Biochemist: The target is an acyl-CoA thioester hydrolase from an Opitutae bacterium, with this sequence: MLSASVEVRVRYQETDKMGIVYHANYFTWFETARIELLDLMGCPYSSLEKDGFYLPVLRCRADFLSPAHFDDRLTVRVEIKDLPLVRIEAGYEVLREEEVLVTGETTHAFVSAEGKVVRPPSDFVEKAKRFVGL

The starting minibinder is: GTLRFRFEDLPGATFELRHDDGVASIEIDFEPPPAPRLTRDEVLARARELFPETRIDDPDFAERLVAARADIARAYREGRLR

Computed backbone of the complex, before any changes:
Amino acid sequence: MLSASVEVRVRYQETDKMGIVYHANYFTWFETARIELLDLMGCPYSSLEKDGFYLPVLRCRADFLSPAHFDDRLTVRVEIKDLPLVRIEAGYEVLREEEVLVTGETTHAFVSAEGKVVRPPSDFVEKAKRFVGL
Amino acid sequence: GTLRFRFEDLPGATFELRHDDGVASIEIDFEPPPAPRLTRDEVLARARELFPETRIDDPDFAERLVAARADIARAYREGRLR
Repeated sequence: MLSASVEVRVRYQETDKMGIVYHANYFTWFETARIELLDLMGCPYSSLEKDGFYLPVLRCRADFLSPAHFDDRLTVRVEIKDLPLVRIEAGYEVLREEEVLVTGETTHAFVSAEGKVVRPPSDFVEKAKRFVGL
Repeated sequence: GTLRFRFEDLPGATFELRHDDGVASIEIDFEPPPAPRLTRDEVLARARELFPETRIDDPDFAERLVAARADIARAYREGRLR
């Protein structure tokens, strides 16, 4: 399973005046978890970009089930649902202990420096397979 | 209920707000499908109709979306490069 998690402690600057996390911050936390997963796979964004491959978000979604508050300690989980063919689909959960506060999804495609959609690099596919034990 | 739109000052992203069975959701699509362009005031008015009164004494969902629209687009435009 292509998955990882990160721990986040909610800061004041991430909340409104009532101490409730701004909805936009969940998307930033999704990105943080996605970056960690790529690092663990051996495919950090910096290496991909050095090789001329970019992985932009094409679509994102979040369902807000319960709010997070200042100083909450959260686990942000990410999972890439299938081995990538053309698009990468990632799912997310934000948890406070065992309570799921937010669920999310992002869709990505590999893009060249010229802005064209390209197939995933073979090295990326190989490392993804190794990460899940194939 | 569902509200699908683009902000006039952020035409490159389509937003979809949904509120069903007490669950609020946001979806943002950077592959631009057609959607009406709305002003900030129109977004607030329509979103307040979409989210019940219990969300109005926390009117923050619609207001926070309006406040964060540029930040959301910037973060995901930068993610497009990553």

Structural biologist: All structures and binding changes here are computed predictions, not measurements.

Biochemist: What does the binder replacement G79M do?

Structural biologist: Gly79 sits in a loop with no steady target contact. Predicted affinity is lower with methionine, so the starting design remains the template, meaning the best design so far. Met79 finds no partner either. Binder Ile56 gains target Phe64, while binder Arg82 leaves target Tyr45. The loop may need glycine's backbone freedom.

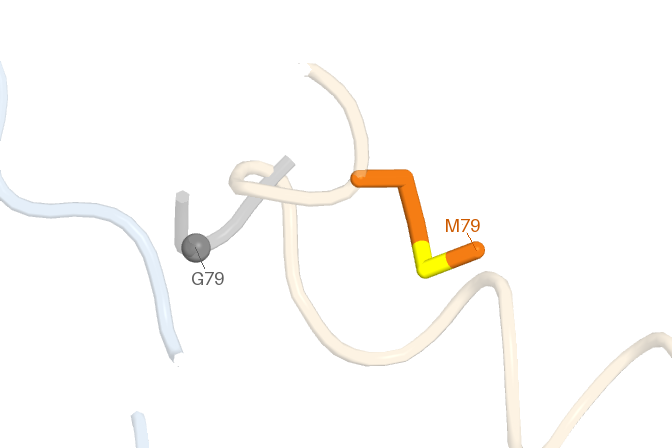
G79M, with the old binder laid onto the new pose, the old side chain gray and the new orange; target residues, blue in other close-ups, are too distant to appear. In every panel, a dashed line is a polar contact in that particular model; only those that persist from model to model count as bonds in the text.

Biochemist: What about I28L?

Structural biologist: Ile28, in the binder's third strand, rests against target Cys60 and hydrogen-bonds to it backbone to backbone. Leucine gives lower predicted affinity and no reliable pose. Isoleucine branches close to the backbone and favors strands, so it may hold this pairing better.

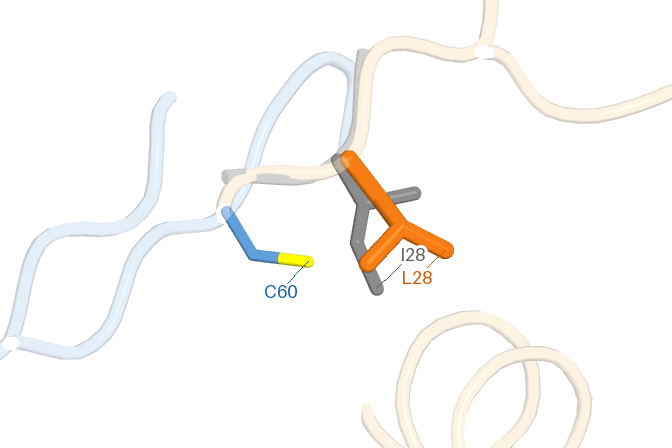
I28L beside target Cys60.

Biochemist: And I28P with L81F?

Structural biologist: Ile28 pairs with target Cys60, and Leu81, in a binder loop, grazes target Pro56. Predicted affinity is far lower, and the pose is too uncertain to assign contacts. Proline lacks the amide hydrogen used in strand pairing, which makes it a suspect, though this variant cannot separate the replacements.

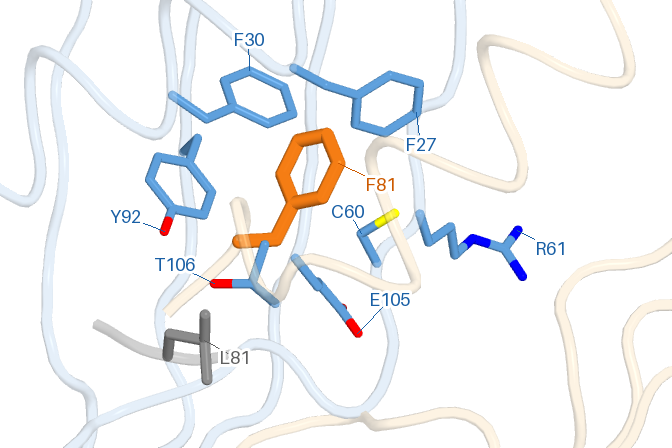
L81F, with the variant laid onto the template's pose, near target residues including Phe27, Cys60 and Thr106.

Biochemist: How does F30Y fare?

Structural biologist: Binder Phe30, in the loop after the third strand, lies against target Val57 and Leu58 and bonds to the latter's backbone. Tyrosine lowers predicted affinity and leaves the placement uncertain. Its hydroxyl may be poorly accommodated among these nonpolar groups.

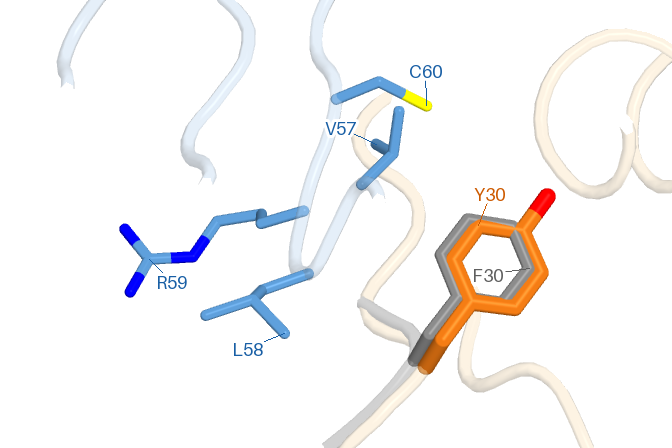
F30Y with target Val57, Leu58, Arg59 and Cys60.

Biochemist: What happens with F61I and R64M together?

Structural biologist: Both are in the binder's second helix. Phe61 touches target His23 and Phe64, while Arg64 forms a salt bridge with target Asp16 and leans on Tyr22. The pair has lower predicted affinity. Ile61 makes no lasting contact, and Met64 lies against target His23 and Ala24. Losing the ring, the charge or both could be responsible.

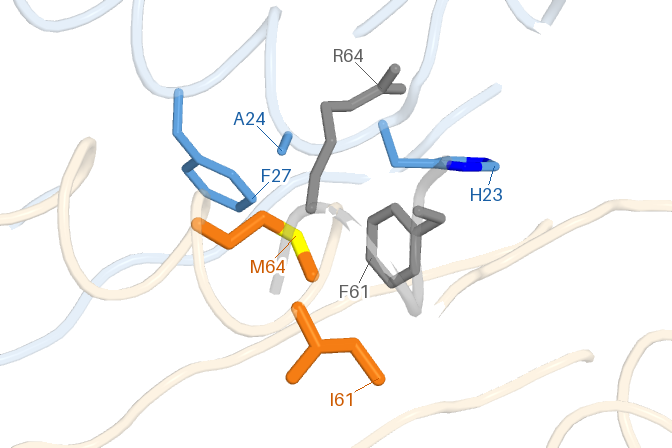
R64M and F61I near target His23, Ala24 and Phe27, with the old binder laid onto the new pose.

Biochemist: And L81F alone?

Structural biologist: Leu81 only brushes target Pro56. Predicted affinity comes out lower. Phe81 skims target Glu49 and Tyr54, and binder Arg82 loses target Tyr45, so the ring may displace the binder's tail. The larger drop alongside I28P suggests that proline does additional harm.

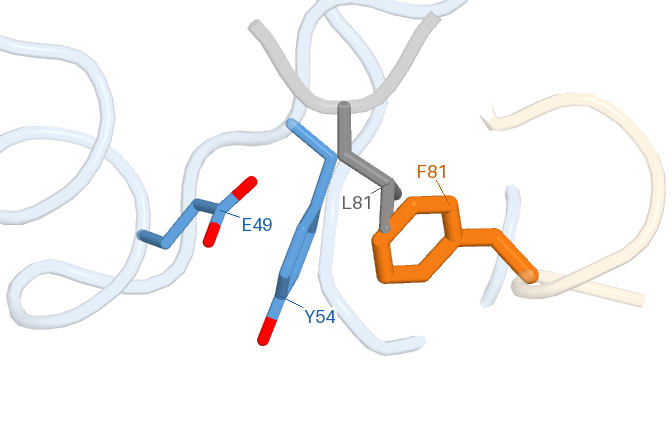
L81F near target Glu49 and Tyr54, with the old binder laid onto the new pose.

Biochemist: What about R69A?

Structural biologist: Arg69, in the second helix, has no steady target contact. With alanine, predicted affinity is far higher, and this variant becomes the template. Ala69 has no target partner either, but its neighbors adjust: Leu65 meets target His23, the Ala67 backbone hydrogen-bonds to target Tyr22, and Arg64 shifts its packing from target Tyr22 to Asp16. A small, helix-favoring residue may let the helix settle against the target.

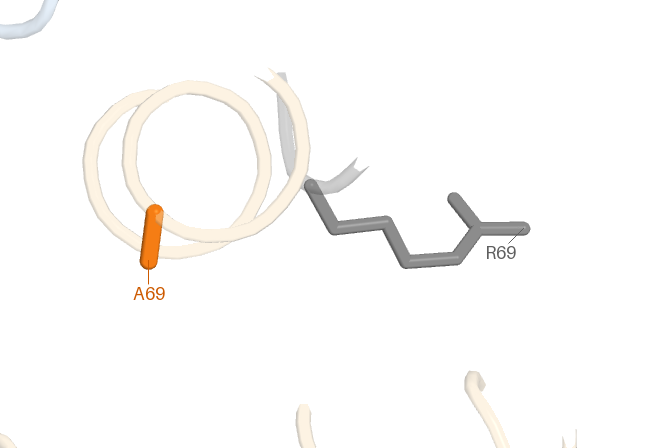
R69A, with the old binder laid onto the new pose and no target residue near enough to draw.

Biochemist: How do A24P and Y76R fare together?

Structural biologist: Binder Ala24, in the third strand, pairs with the backbone of target Phe64. Tyr76, in the second helix, rests on target Val57 and Cys60. Predicted affinity is essentially unchanged, so neither is kept. Pro24 preserves the backbone bond, presumably through its carbonyl, and Arg76 hydrogen-bonds to the target's Val57 backbone. Target Asp63 gains packing from binder Val23 but loses its bond to binder Ser25, and binder Leu81 leaves target Thr28. These changes may offset each other.

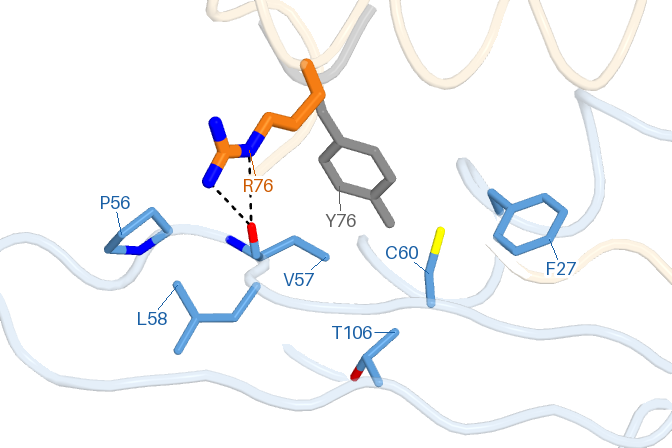
Y76R among target residues including Phe27, Val57 and Cys60.

Biochemist: And E31Q with R55Q?

Structural biologist: Both are in binder loops. Glu31 touches target Leu58 and forms a salt bridge with target Arg87, while Arg55 has no steady target partner. Predicted affinity is higher, and both replacements enter the template. Gln31 keeps the Leu58 contact without the salt bridge, and Gln55 stays unengaged. The contacts do not explain the gain.

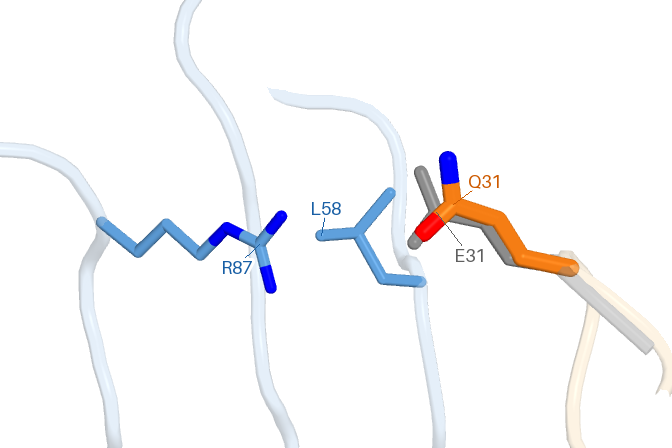
E31Q beside target Leu58 and Arg87.

Biochemist: What do L65F and I72V do?

Structural biologist: In the second helix, Leu65 contacts target His23 and Phe64, and Ile72 contacts target Ala24 and Phe27. Together the replacements give higher predicted affinity and are carried forward. Phe65 and Val72 keep the same partners, and binder Val23 adds packing against target Asp63. A larger residue at one site and a smaller one at the other may improve the fit, but neither can be credited alone.

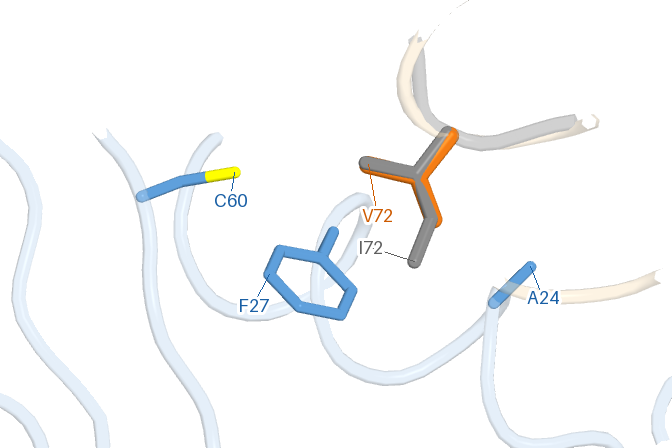
I72V with target Ala24, Phe27 and Cys60.

Biochemist: What about F61R with Y76R?

Structural biologist: In this template, Phe61 lies against target His23, and Tyr76 against target Val57 and Cys60. Predicted affinity is lower. Arg61 holds no steady contact, while Arg76 touches Val57 and bonds to its backbone. Binder Ile26 and Asp58 gain target Phe27 and Met18, respectively, but the third strand loses contacts with target Asp63 and Arg59. Losing either ring might unsettle the fit.

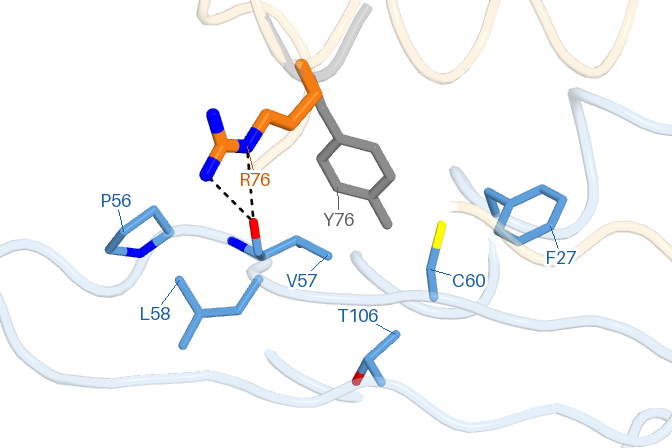
Y76R near target residues including Val57, Leu58 and Cys60.

Biochemist: And A24P with F61R?

Structural biologist: Binder Ala24 pairs with target Phe64, and Phe61 touches target His23. This variant also has lower predicted affinity. Pro24 keeps the backbone bond and adds packing against Phe64, while Arg61 finds no partner. Binder Asp58 gains target Met18, but binder Ser25 loses its bond to target Asp63, and binder Glu27 its packing against target Arg59. Suspicion falls on F61R, which the previous variant shares.

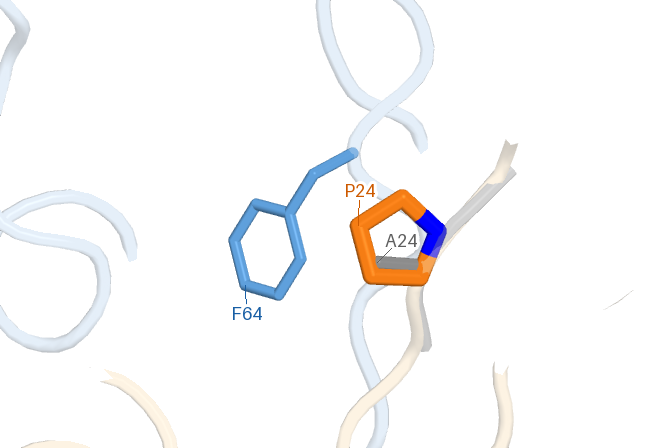
A24P beside target Phe64.

Biochemist: What does Y76R do by itself?

Structural biologist: Tyr76 covers target Val57 and Cys60. Predicted affinity stays about level, and the template keeps tyrosine. Arg76 again touches Val57 and bonds to its backbone, which may compensate for the ring. Binder Ile26 and Asp58 pick up target Phe27 and Met18, while binder Leu81 leaves target Thr28.

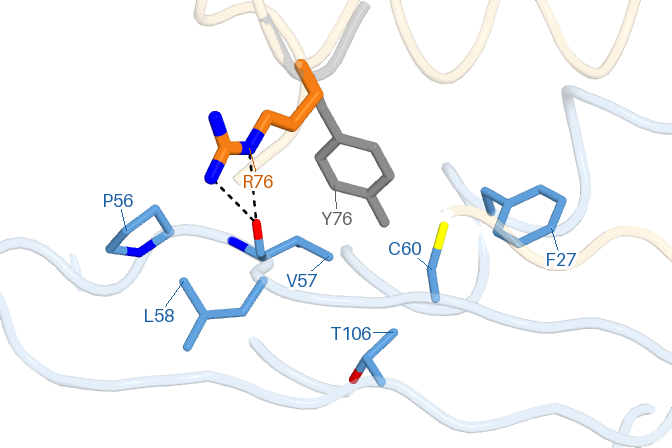
Y76R with target residues including Pro56, Val57 and Cys60.

Biochemist: And F61R by itself?

Structural biologist: Phe61 rests on target His23. Arginine alone lowers predicted affinity. It makes no stable contact, and binder Val23 and Ser25 lose interactions with target Asp63, despite gains elsewhere at target Phe27 and Met18. Isoleucine also failed to engage the target here, so the flat ring probably suits His23.

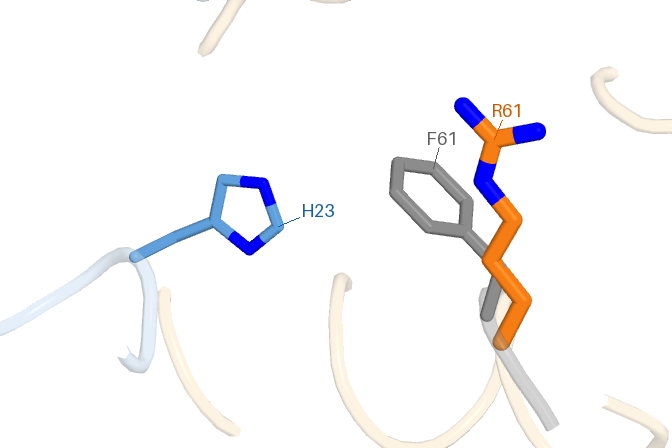
F61R beside target His23.

Biochemist: How does Q31E fare?

Structural biologist: Binder Gln31 lies against target Leu58. Restoring glutamate gives lower predicted affinity, although that contact persists and the salt bridge with target Arg87 returns. This suggests that glutamine contributed to the earlier gain. Perhaps stripping water from the charged group costs more than the bridge repays.

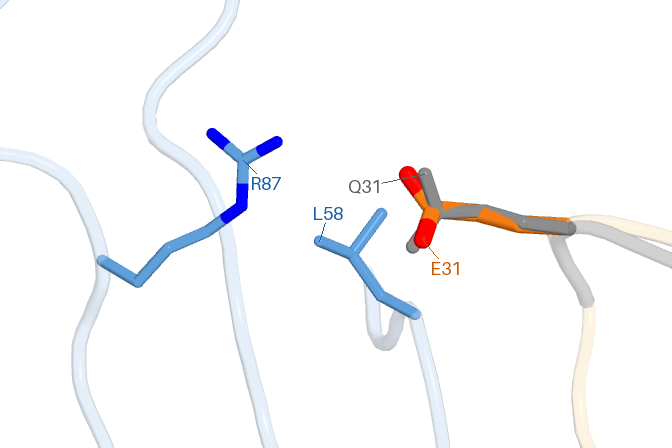
Q31E with target Leu58 and Arg87.

Biochemist: What about I56V?

Structural biologist: Ile56 is in a binder loop without a steady target contact. Predicted affinity hardly moves, so isoleucine stays. Val56 is likewise unengaged, which may explain the tolerance. Binder Asp58 gains target Met18, while binder Glu27 loses packing against target Arg59.

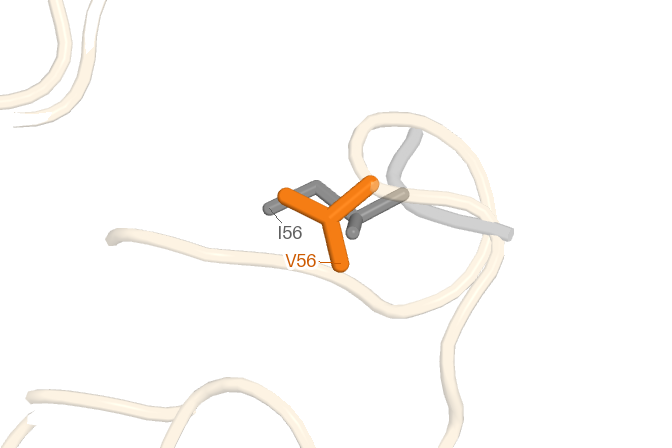
I56V, with no target residue near enough to draw.

Biochemist: And I56V with D60E?

Structural biologist: Ile56 has no regular target partner, while Asp60, also in a binder loop, forms a salt bridge with target Lys17. Predicted affinity is about the same, and the template stands. Neither new residue holds a target contact, and binder Asp58 again reaches target Met18. The Lys17 bridge appears dispensable.

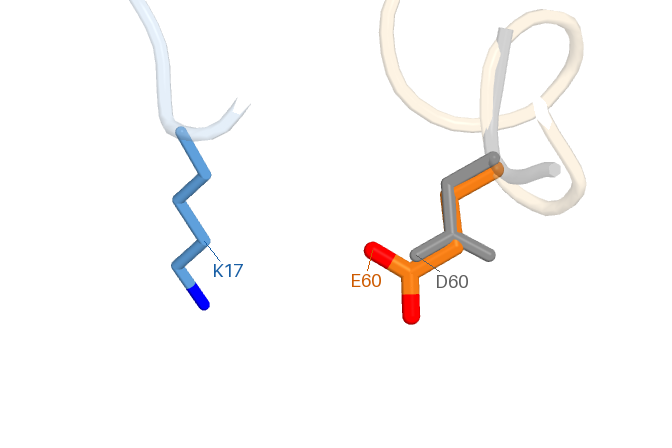
D60E near target Lys17.

Biochemist: Which design comes out best overall?

Structural biologist: The one carrying E31Q, R55Q, L65F, R69A and I72V, with far higher predicted affinity than the start. Its sequence is: GTLRFRFEDLPGATFELRHDDGVASIEIDFQPPPAPRLTRDEVLARARELFPETQIDDPDFAERFVAAAADVARAYREGRLR

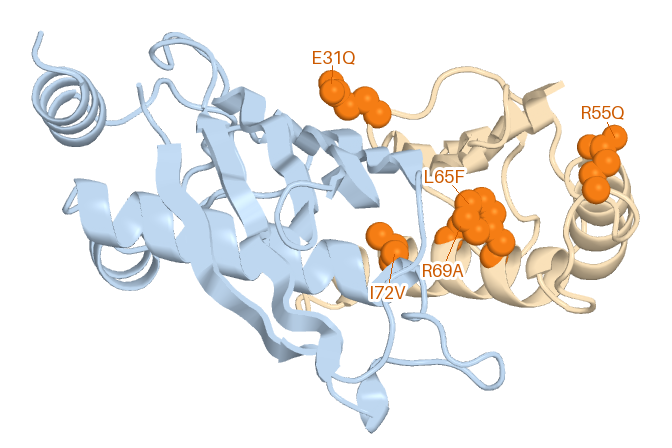
The final complex, with the target pale blue, the binder pale orange and side chains that differ from the start as orange spheres.

Biochemist: So what does this target want from a binder?

Structural biologist: The predictions favor a paired strand with a helix packed alongside. In the confidently modelled final interface, binder Ala24, Ile26, Ile28 and Phe30 bond to the backbones of target Phe64, Ala62, Cys60 and Leu58, respectively. Acidic binder Glu27 meets target Arg59 and Arg61, though no variant tests it. Along this binder stretch, the preferred residues are strand-forming isoleucine at 28, nonpolar phenylalanine at 30 and neutral glutamine at 31.

On the binder's helix, they favor phenylalanine at 61 against target His23, and the combination of bulky Phe65 and compact Val72 against target His23, Phe64, Ala24 and Phe27. Binder Arg64 retains its salt bridge with target Asp16. Small alanine at 69 brings the largest predicted gain without a steady contact of its own.

They argue against leucine or proline at binder position 28, tyrosine at 30, arginine at 61, methionine at 79 and phenylalanine at 81. They also favor keeping the strand pairing and nonpolar fit over pursuing salt bridges to target Arg87 or Lys17.